Scientist: The target is YeeE from Bacillaceae. The site is a largely acidic surface built from helices, strands and loops, and the binder is a 71-residue minibinder.

The target sequence: METNEMEKLYQNIAGILNDMIPVDWLKIYLYAEVSEDSRQVFFYFYSADESAPIYSLDIVEKYNVEGHYCEELEDELYECFTELWHEFERQKQEKWTNLTFTLNNSGEFNIDYDYSDLSEVDSYEQQIIWEYKHMGIVADGDRPKAIIDRYIAEKH

The starting binder: MRIGGLSESELAMFERFGVTIEMIKTSPELSKLAEELKEKAENAEAANKEYYEENKDELIHYLYLLYRALN

Folding the sequences together gives this model.
Amino acid sequence: METNEMEKLYQNIAGILNDMIPVDWLKIYLYAEVSEDSRQVFFYFYSADESAPIYSLDIVEKYNVEGHYCEELEDELYECFTELWHEFERQKQEKWTNLTFTLNNSGEFNIDYDYSDLSEVDSYEQQIIWEYKHMGIVADGDRPKAIIDRYIAEKH
Amino acid sequence: MRIGGLSESELAMFERFGVTIEMIKTSPELSKLAEELKEKAENAEAANKEYYEENKDELIHYLYLLYRALN
């Protein structure tokens, strides 16, 4: 069930993401995880100029953007997902534990809510698996590759 | 048990470098905190320096989680 407040939050999220990305972009994949004691939000985007996706934490260094400007926008982004999480509670809907938000440059978006219990899940493994599943990203190093290999093996 | 979304073993990852909860709480920016971690790792004993080089993306991941939980 989507409410006017939820729709308003989606629009705000899209606007913040557009403001954070300093180049023309084609597609955004965002992960959000919210619980009582932690929050994690990050995204990747595909720029018009490059084929490889760009990690949200790399924006400041890659484009020489002012760091506190990006942090202020990230704060707003985190609050949007916090409010969305509370809105599910206000609507007496089951609270999601994580979600995938996708947005293209024509303004079309999708949200996939996931309700899996993450209390025993390593957040780094979650990120490595998530970015592999959605974008085929294989992070450098023996540990990320082992995580992906285990994930693939367990699916069979 | 978790503090700021991290388990005790995840929090211990920073103690080997002398990065404390108070340092994280008082840092003005994540980028500054990441530089402090890098500097401490570069000056650490060889085993801890090697651990940082092999795991720095994971260390930055958890540093970011703590930073957001405490700031």

Colleague: The binder meets that site mainly through its fourth helix. All structures and binding changes here are computed predictions, not measurements.

Scientist: Is L65K a favourable change for binding?

Colleague: No, it is predicted to be unfavourable. Binder Leu65, in helix 4, rests against target Gln40. With lysine the binder cannot be placed reliably, so losing that contact is only a possible cause.

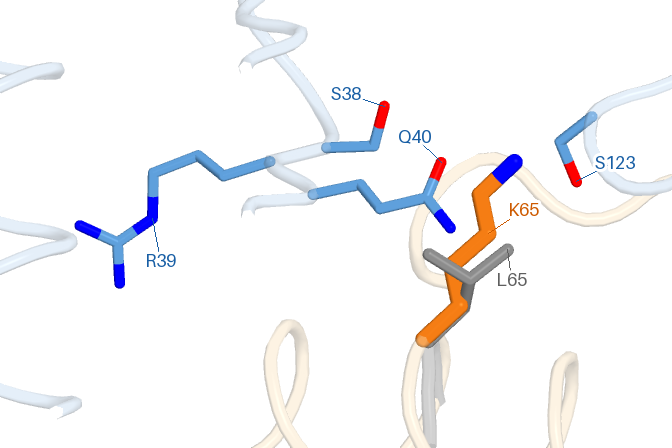
L65K laid onto the earlier pose, with the old side chain gray, the new one orange, and target Ser38, Arg39, Gln40 and Ser123 blue. The close-ups each come from a single predicted structure, whose polar contacts are dashed; the text goes by what most predictions agree on, which may be fewer bonds.

Scientist: Tell me what L30E/D57P/Y67L does to affinity.

Colleague: It lowers predicted affinity. The binder's Leu30 backbone and Tyr67 hydrogen-bond to target Glu71, while its Asp57 grazes target Tyr124. The variant has no dependable pose. An acid near Glu71, a proline in helix 4 or the missing hydroxyl could each be responsible.

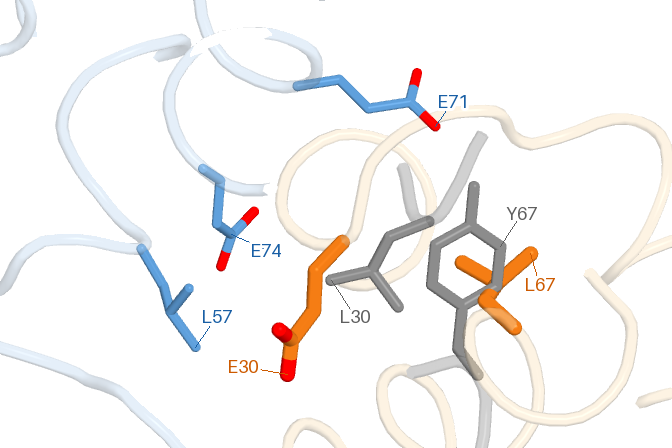
L30E and Y67L with target Leu57, Glu71 and Glu74.

Scientist: Would Y62T help or hurt the interaction?

Colleague: Hurt, in the prediction. Binder Tyr62, in helix 4, hydrogen-bonds to target Asp122 and lies against Tyr124. Threonine is probably too short to do the same, though its placement is uncertain.

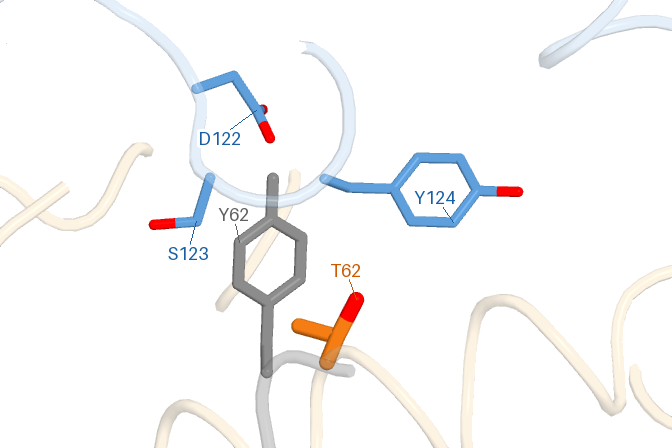
Y62T with target Asp122, Ser123 and Tyr124.

Scientist: Is the binder improved by L65R?

Colleague: It appears so: predicted binding rises greatly, making this the current lead. Arginine keeps leucine's contact with target Gln40, adds a salt bridge to Glu33, hydrogen-bonds to Ser38 and Gln40, and leans on Ser123. The binder's His61 backbone gains a hydrogen bond to target Gln40, while its Tyr64 loses one to target Tyr78. Since lysine fares poorly, arginine's reach and branched hydrogen-bonding group probably matter beyond charge alone.

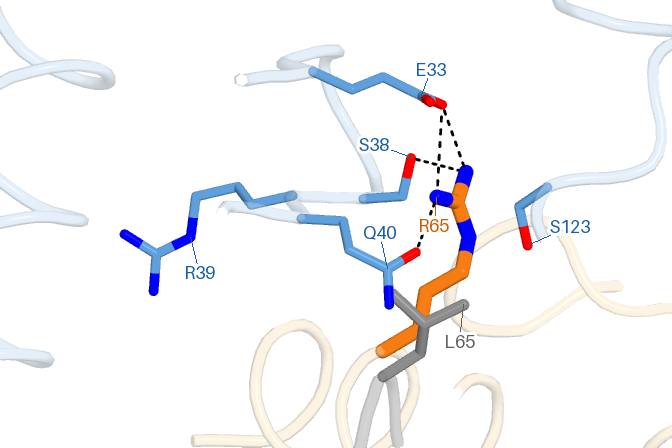
L65R with target Glu33, Ser38, Gln40 and Ser123.

Scientist: Could you say whether Y67R is favourable?

Colleague: It is predicted to be strongly unfavourable. In the current lead, Tyr67 of helix 4 has no lasting target contact, and arginine leaves the binder without a reliable pose. The contacts do not explain the drop.

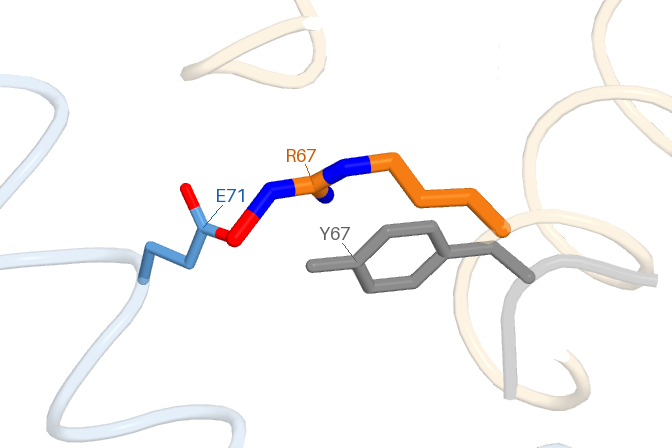
Y67R with target Glu71.

Scientist: What does Y62R do to affinity?

Colleague: It sharply lowers computed affinity. Arginine forms a salt bridge with target Asp122, but gives up the ring's contact with Tyr124 and approaches the positive Arg143. Binder His61 also loses backbone-mediated hydrogen bonds with target Gln40 and Ser123. Alongside Y62T, this suggests that tyrosine's fit is worth more than a charge pair.

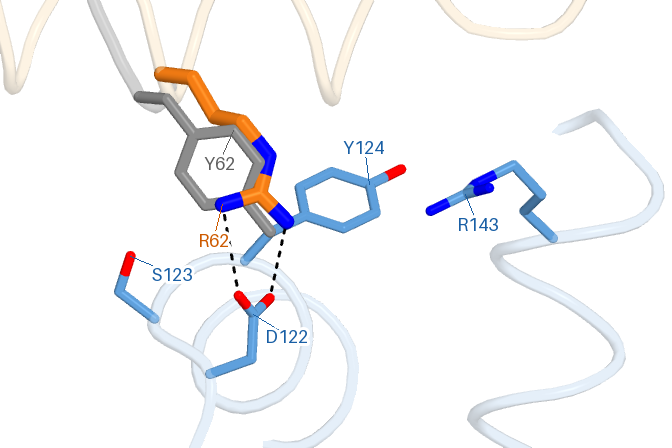
Y62R with target Asp122, Tyr124 and Arg143.

Scientist: Would S31E/H61S/R68N help or hurt?

Colleague: Hurt badly, by prediction. Binder Ser31 hydrogen-bonds to target Glu71, binder His61 bonds with target Gln40, Ser123, Tyr124 and Gln127, and binder Arg68 pairs with target Glu74 and Asp75. No trustworthy pose emerges for the variant. Losing the histidine network is a plausible cause, but the substitutions cannot be separated.

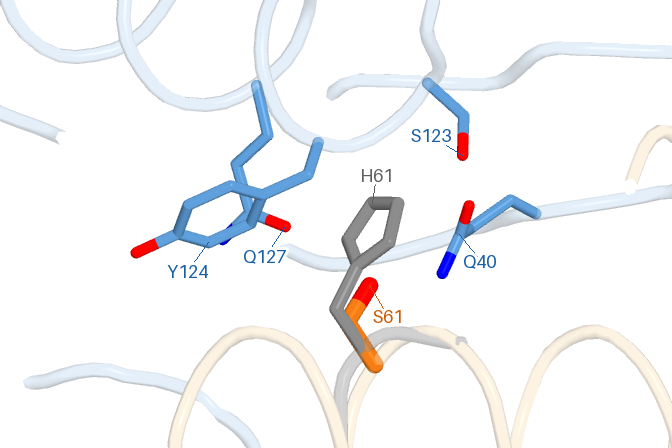
H61S laid onto the earlier pose, with target Gln40, Ser123, Tyr124 and Gln127.

Scientist: Does E29S improve the binder?

Colleague: It appears not; modelled binding worsens. Glu29, in a binder loop, sits near target Glu71, and serine removes that like-charge pairing while only brushing Glu71. However, binder His61 loses its backbone hydrogen bond to target Gln40, which may outweigh the relief.

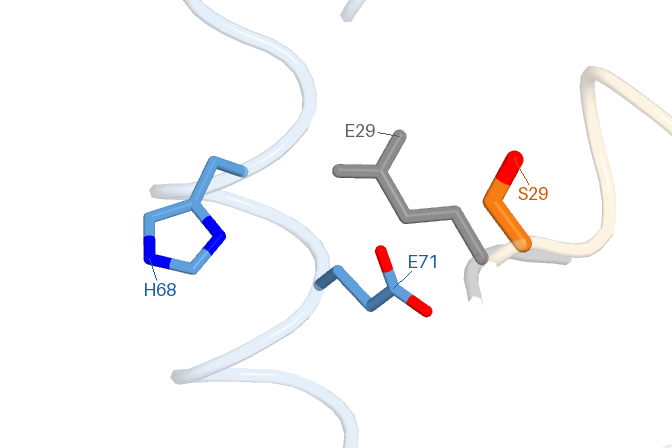
E29S with target His68 and Glu71.

Scientist: Is S27A/E54K/R68Y a favourable change?

Colleague: Yes, it is predicted to be favourable, and it joins L65R in the current lead. Binder Arg68 has salt bridges to target Glu74 and Asp75 and touches Tyr78. Tyrosine gives up the bridges, nestles against Arg39, Asp75 and Tyr78, and hydrogen-bonds to Asp75 and, through its backbone, Arg39. Binder positions 27 and 54 have no stable target contact before or after. The visible change is thus at 68, though the gain belongs to the set.

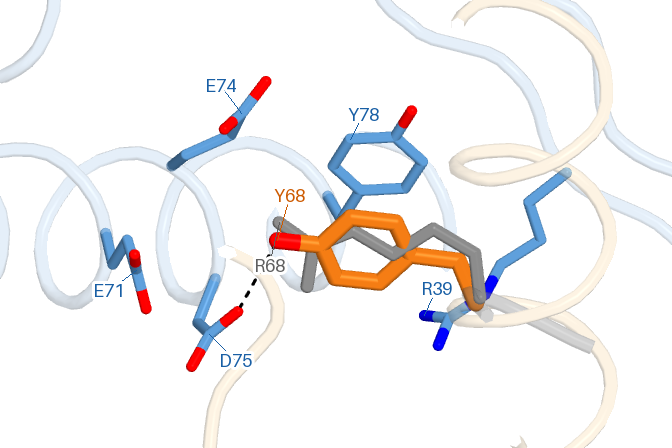
R68Y with target Arg39, Glu74, Asp75 and Tyr78.

Scientist: Tell me how E58F/R65S/A69H affects affinity.

Colleague: Expected affinity falls steeply. Binder Glu58 pairs with target Arg143 and touches Tyr124, binder Arg65 bridges to target Glu33, and binder Ala69 skims target Asp37. The variant's pose is unresolved, but neither phenylalanine nor serine can keep a salt bridge, which probably contributes.

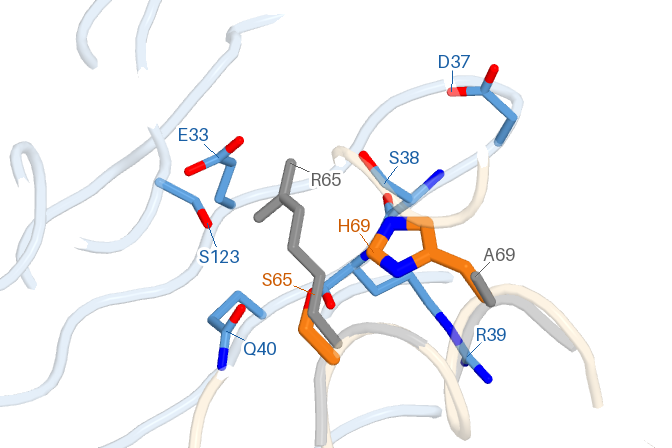
R65S and A69H laid onto the earlier pose, with target Glu33, Asp37, Ser38 and Gln40.

Scientist: Would A12E help or hurt?

Colleague: It is predicted to hurt greatly. Neither residue at this helix 1 position holds a target contact, yet binder His61 loses its backbone bond to target Gln40, and binder Tyr64 and Arg65 lose packing against target Glu74 and Gln40, respectively. Perhaps the larger, charged side chain disturbs the binder's own fold.

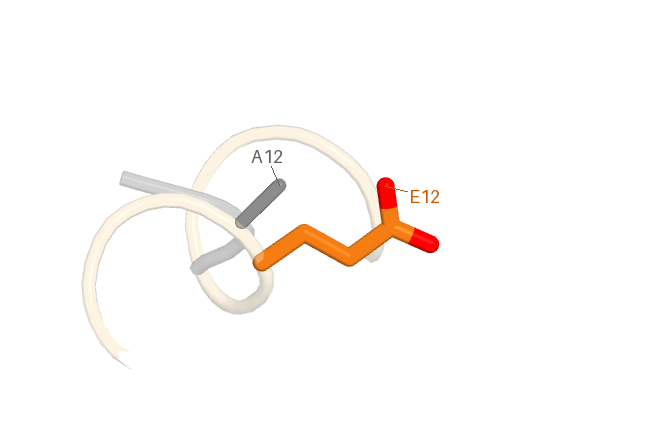
A12E, with no target residue near enough to draw.

Scientist: Is the current lead, now carrying S27A/E54K/R68Y, improved by Y67R?

Colleague: It appears so: predicted binding strengthens, and the substitution is carried forward. Where tyrosine has no lasting contact, Arg67 forms a salt bridge with target Glu71. Binder Glu29, Tyr68 and Leu70 gain contact with target Gly67, Glu74 and Glu36, respectively. Glu29 no longer sits close to Glu71, and binder Ser31 loses its hydrogen bonds there. The same substitution is strongly unfavourable in the earlier background, possibly because neighbouring Arg68 repels it or competes for the same acids.

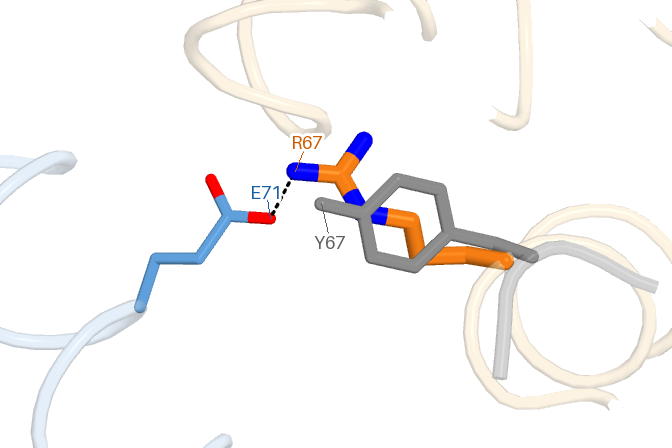
Y67R with target Glu71.

Scientist: Is G4Y favourable for binding?

Colleague: No, the prediction is unfavourable. In this binder loop, tyrosine only grazes target Asp37 and Ser38, as glycine does. Meanwhile binder Glu29, Leu70 and Asn71 lose contact with target Gly67, Glu36 and Asp37, respectively. The added bulk may displace the binder's tail.

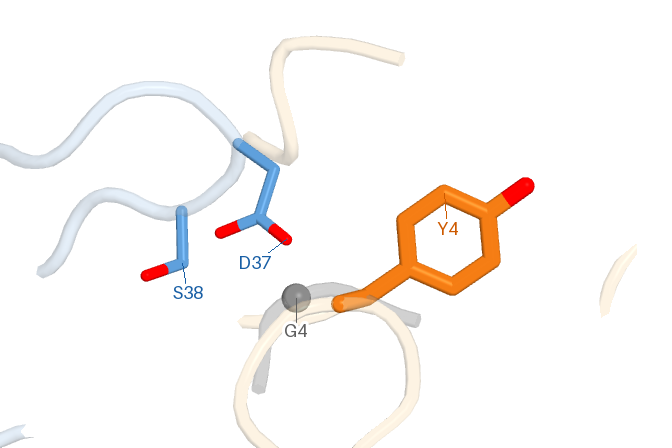
G4Y with target Asp37 and Ser38.

Scientist: What does E29Q do to affinity?

Colleague: It leaves predicted affinity about the same, so the current lead stays. Glutamine keeps the contact with target Gly67 and adds Glu71, to which binder Ser31 regains a backbone hydrogen bond. With Glu29 already clear of that acid, there may be little repulsion to remove.

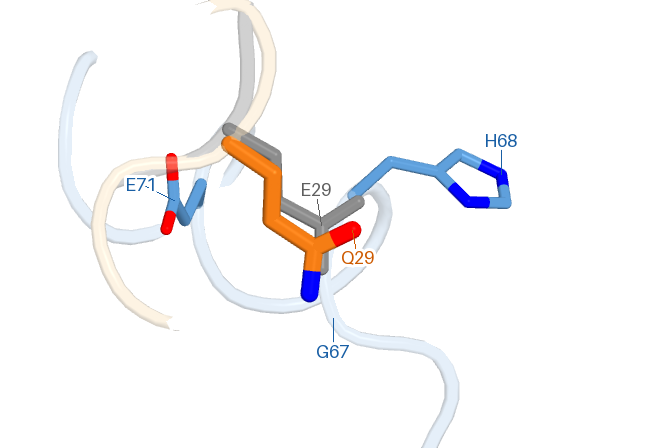
E29Q with target Gly67, His68 and Glu71.

Scientist: Would G4R help or hurt the interaction?

Colleague: Hurt, as modelled. Arginine loses even glycine's faint contact with target Asp37 and Ser38, and finds no salt bridge. Together with G4Y, this suggests that the loop needs glycine's small size or flexibility.

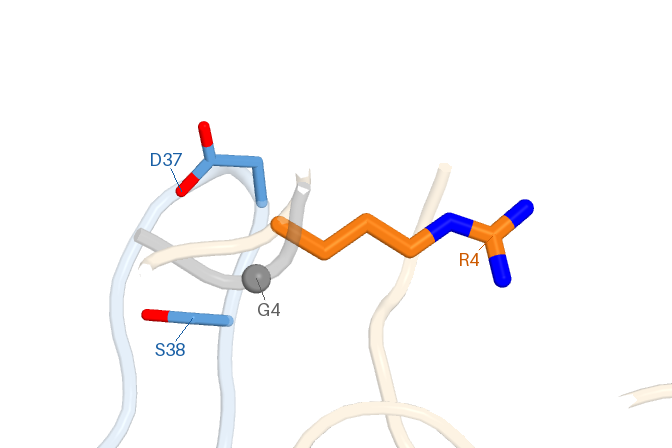
G4R with target Asp37 and Ser38.

Scientist: Is the binder improved by I60K?

Colleague: It appears not; computed binding hardly changes, and the substitution is not kept. Binder Ile60, in helix 4, scarcely reaches target Leu57. Lysine lies against it, hydrogen-bonds to its backbone and pairs with target Asp58. The cost of stripping water from a flexible, charged side chain may cancel those gains.

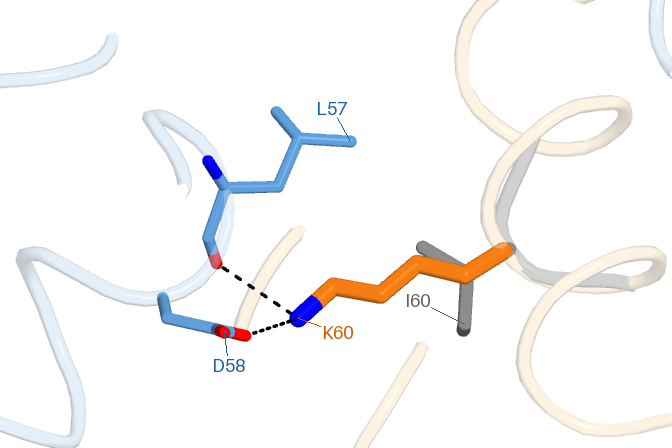
I60K with target Leu57 and Asp58.

Scientist: Could you say whether D57A/R67K/N71D is favourable?

Colleague: It is predicted to be very unfavourable. Binder position 57 still just brushes target Tyr124, but Lys67 loses arginine's bridge to target Glu71, and binder Asp71 loses asparagine's contact with target Asp37, perhaps through repulsion. Binder Glu29 trades target Gly67 for the like-charged Glu71, and binder Arg65 loses packing against target Gln40. No single substitution can be blamed.

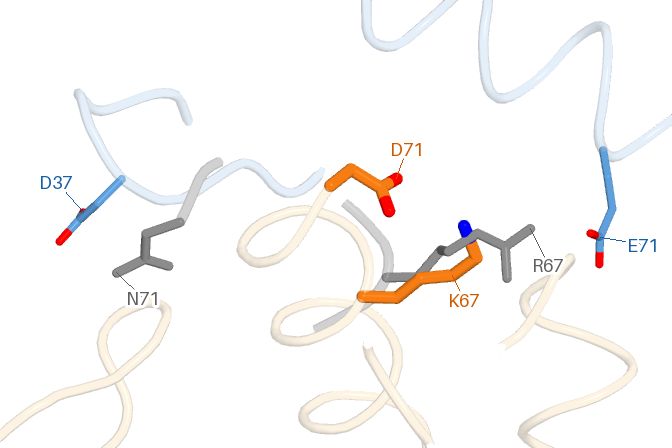
R67K and N71D with target Asp37 and Glu71.

Scientist: Which design comes out best overall?

Colleague: The one carrying S27A/E54K/L65R/Y67R/R68Y. It is predicted to bind far better than the start, with a confidently modelled interface.

Its sequence: MRIGGLSESELAMFERFGVTIEMIKTAPELSKLAEELKEKAENAEAANKEYYEKNKDELIHYLYRLRYALN

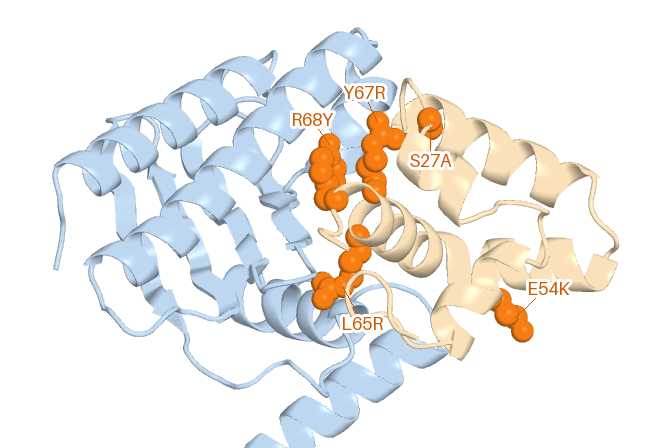
The whole final complex, with the target pale blue, the binder pale orange, and side chains that differ from the start as orange spheres.

Scientist: So what does this target want from a binder?

Colleague: The predictions favour a fourth helix presenting well-placed arginines and aromatic rings. Binder Arg65 reaches target Glu33, Ser38 and Gln40, and lysine is no substitute. Binder Arg67 pairs with target Glu71, but helps only in the background with S27A/E54K/R68Y, where Tyr68 lies across target Glu74, Asp75 and Tyr78. Position 62 prefers tyrosine, against target Asp122 and Tyr124. Binder His61, with its hydrogen-bond network, and Glu58, paired with target Arg143, look worth keeping, though neither is changed alone. Binder Tyr64 adds packing against target Leu57 and Glu74.

The predictions disfavour bulky residues at binder position 4, glutamate at 12 and serine at 29, while glutamine at 29 and lysine at 60 are merely tolerated. Even on this acidic surface, a new salt bridge seems to pay only when the central contacts of helix 4 survive, and not always then.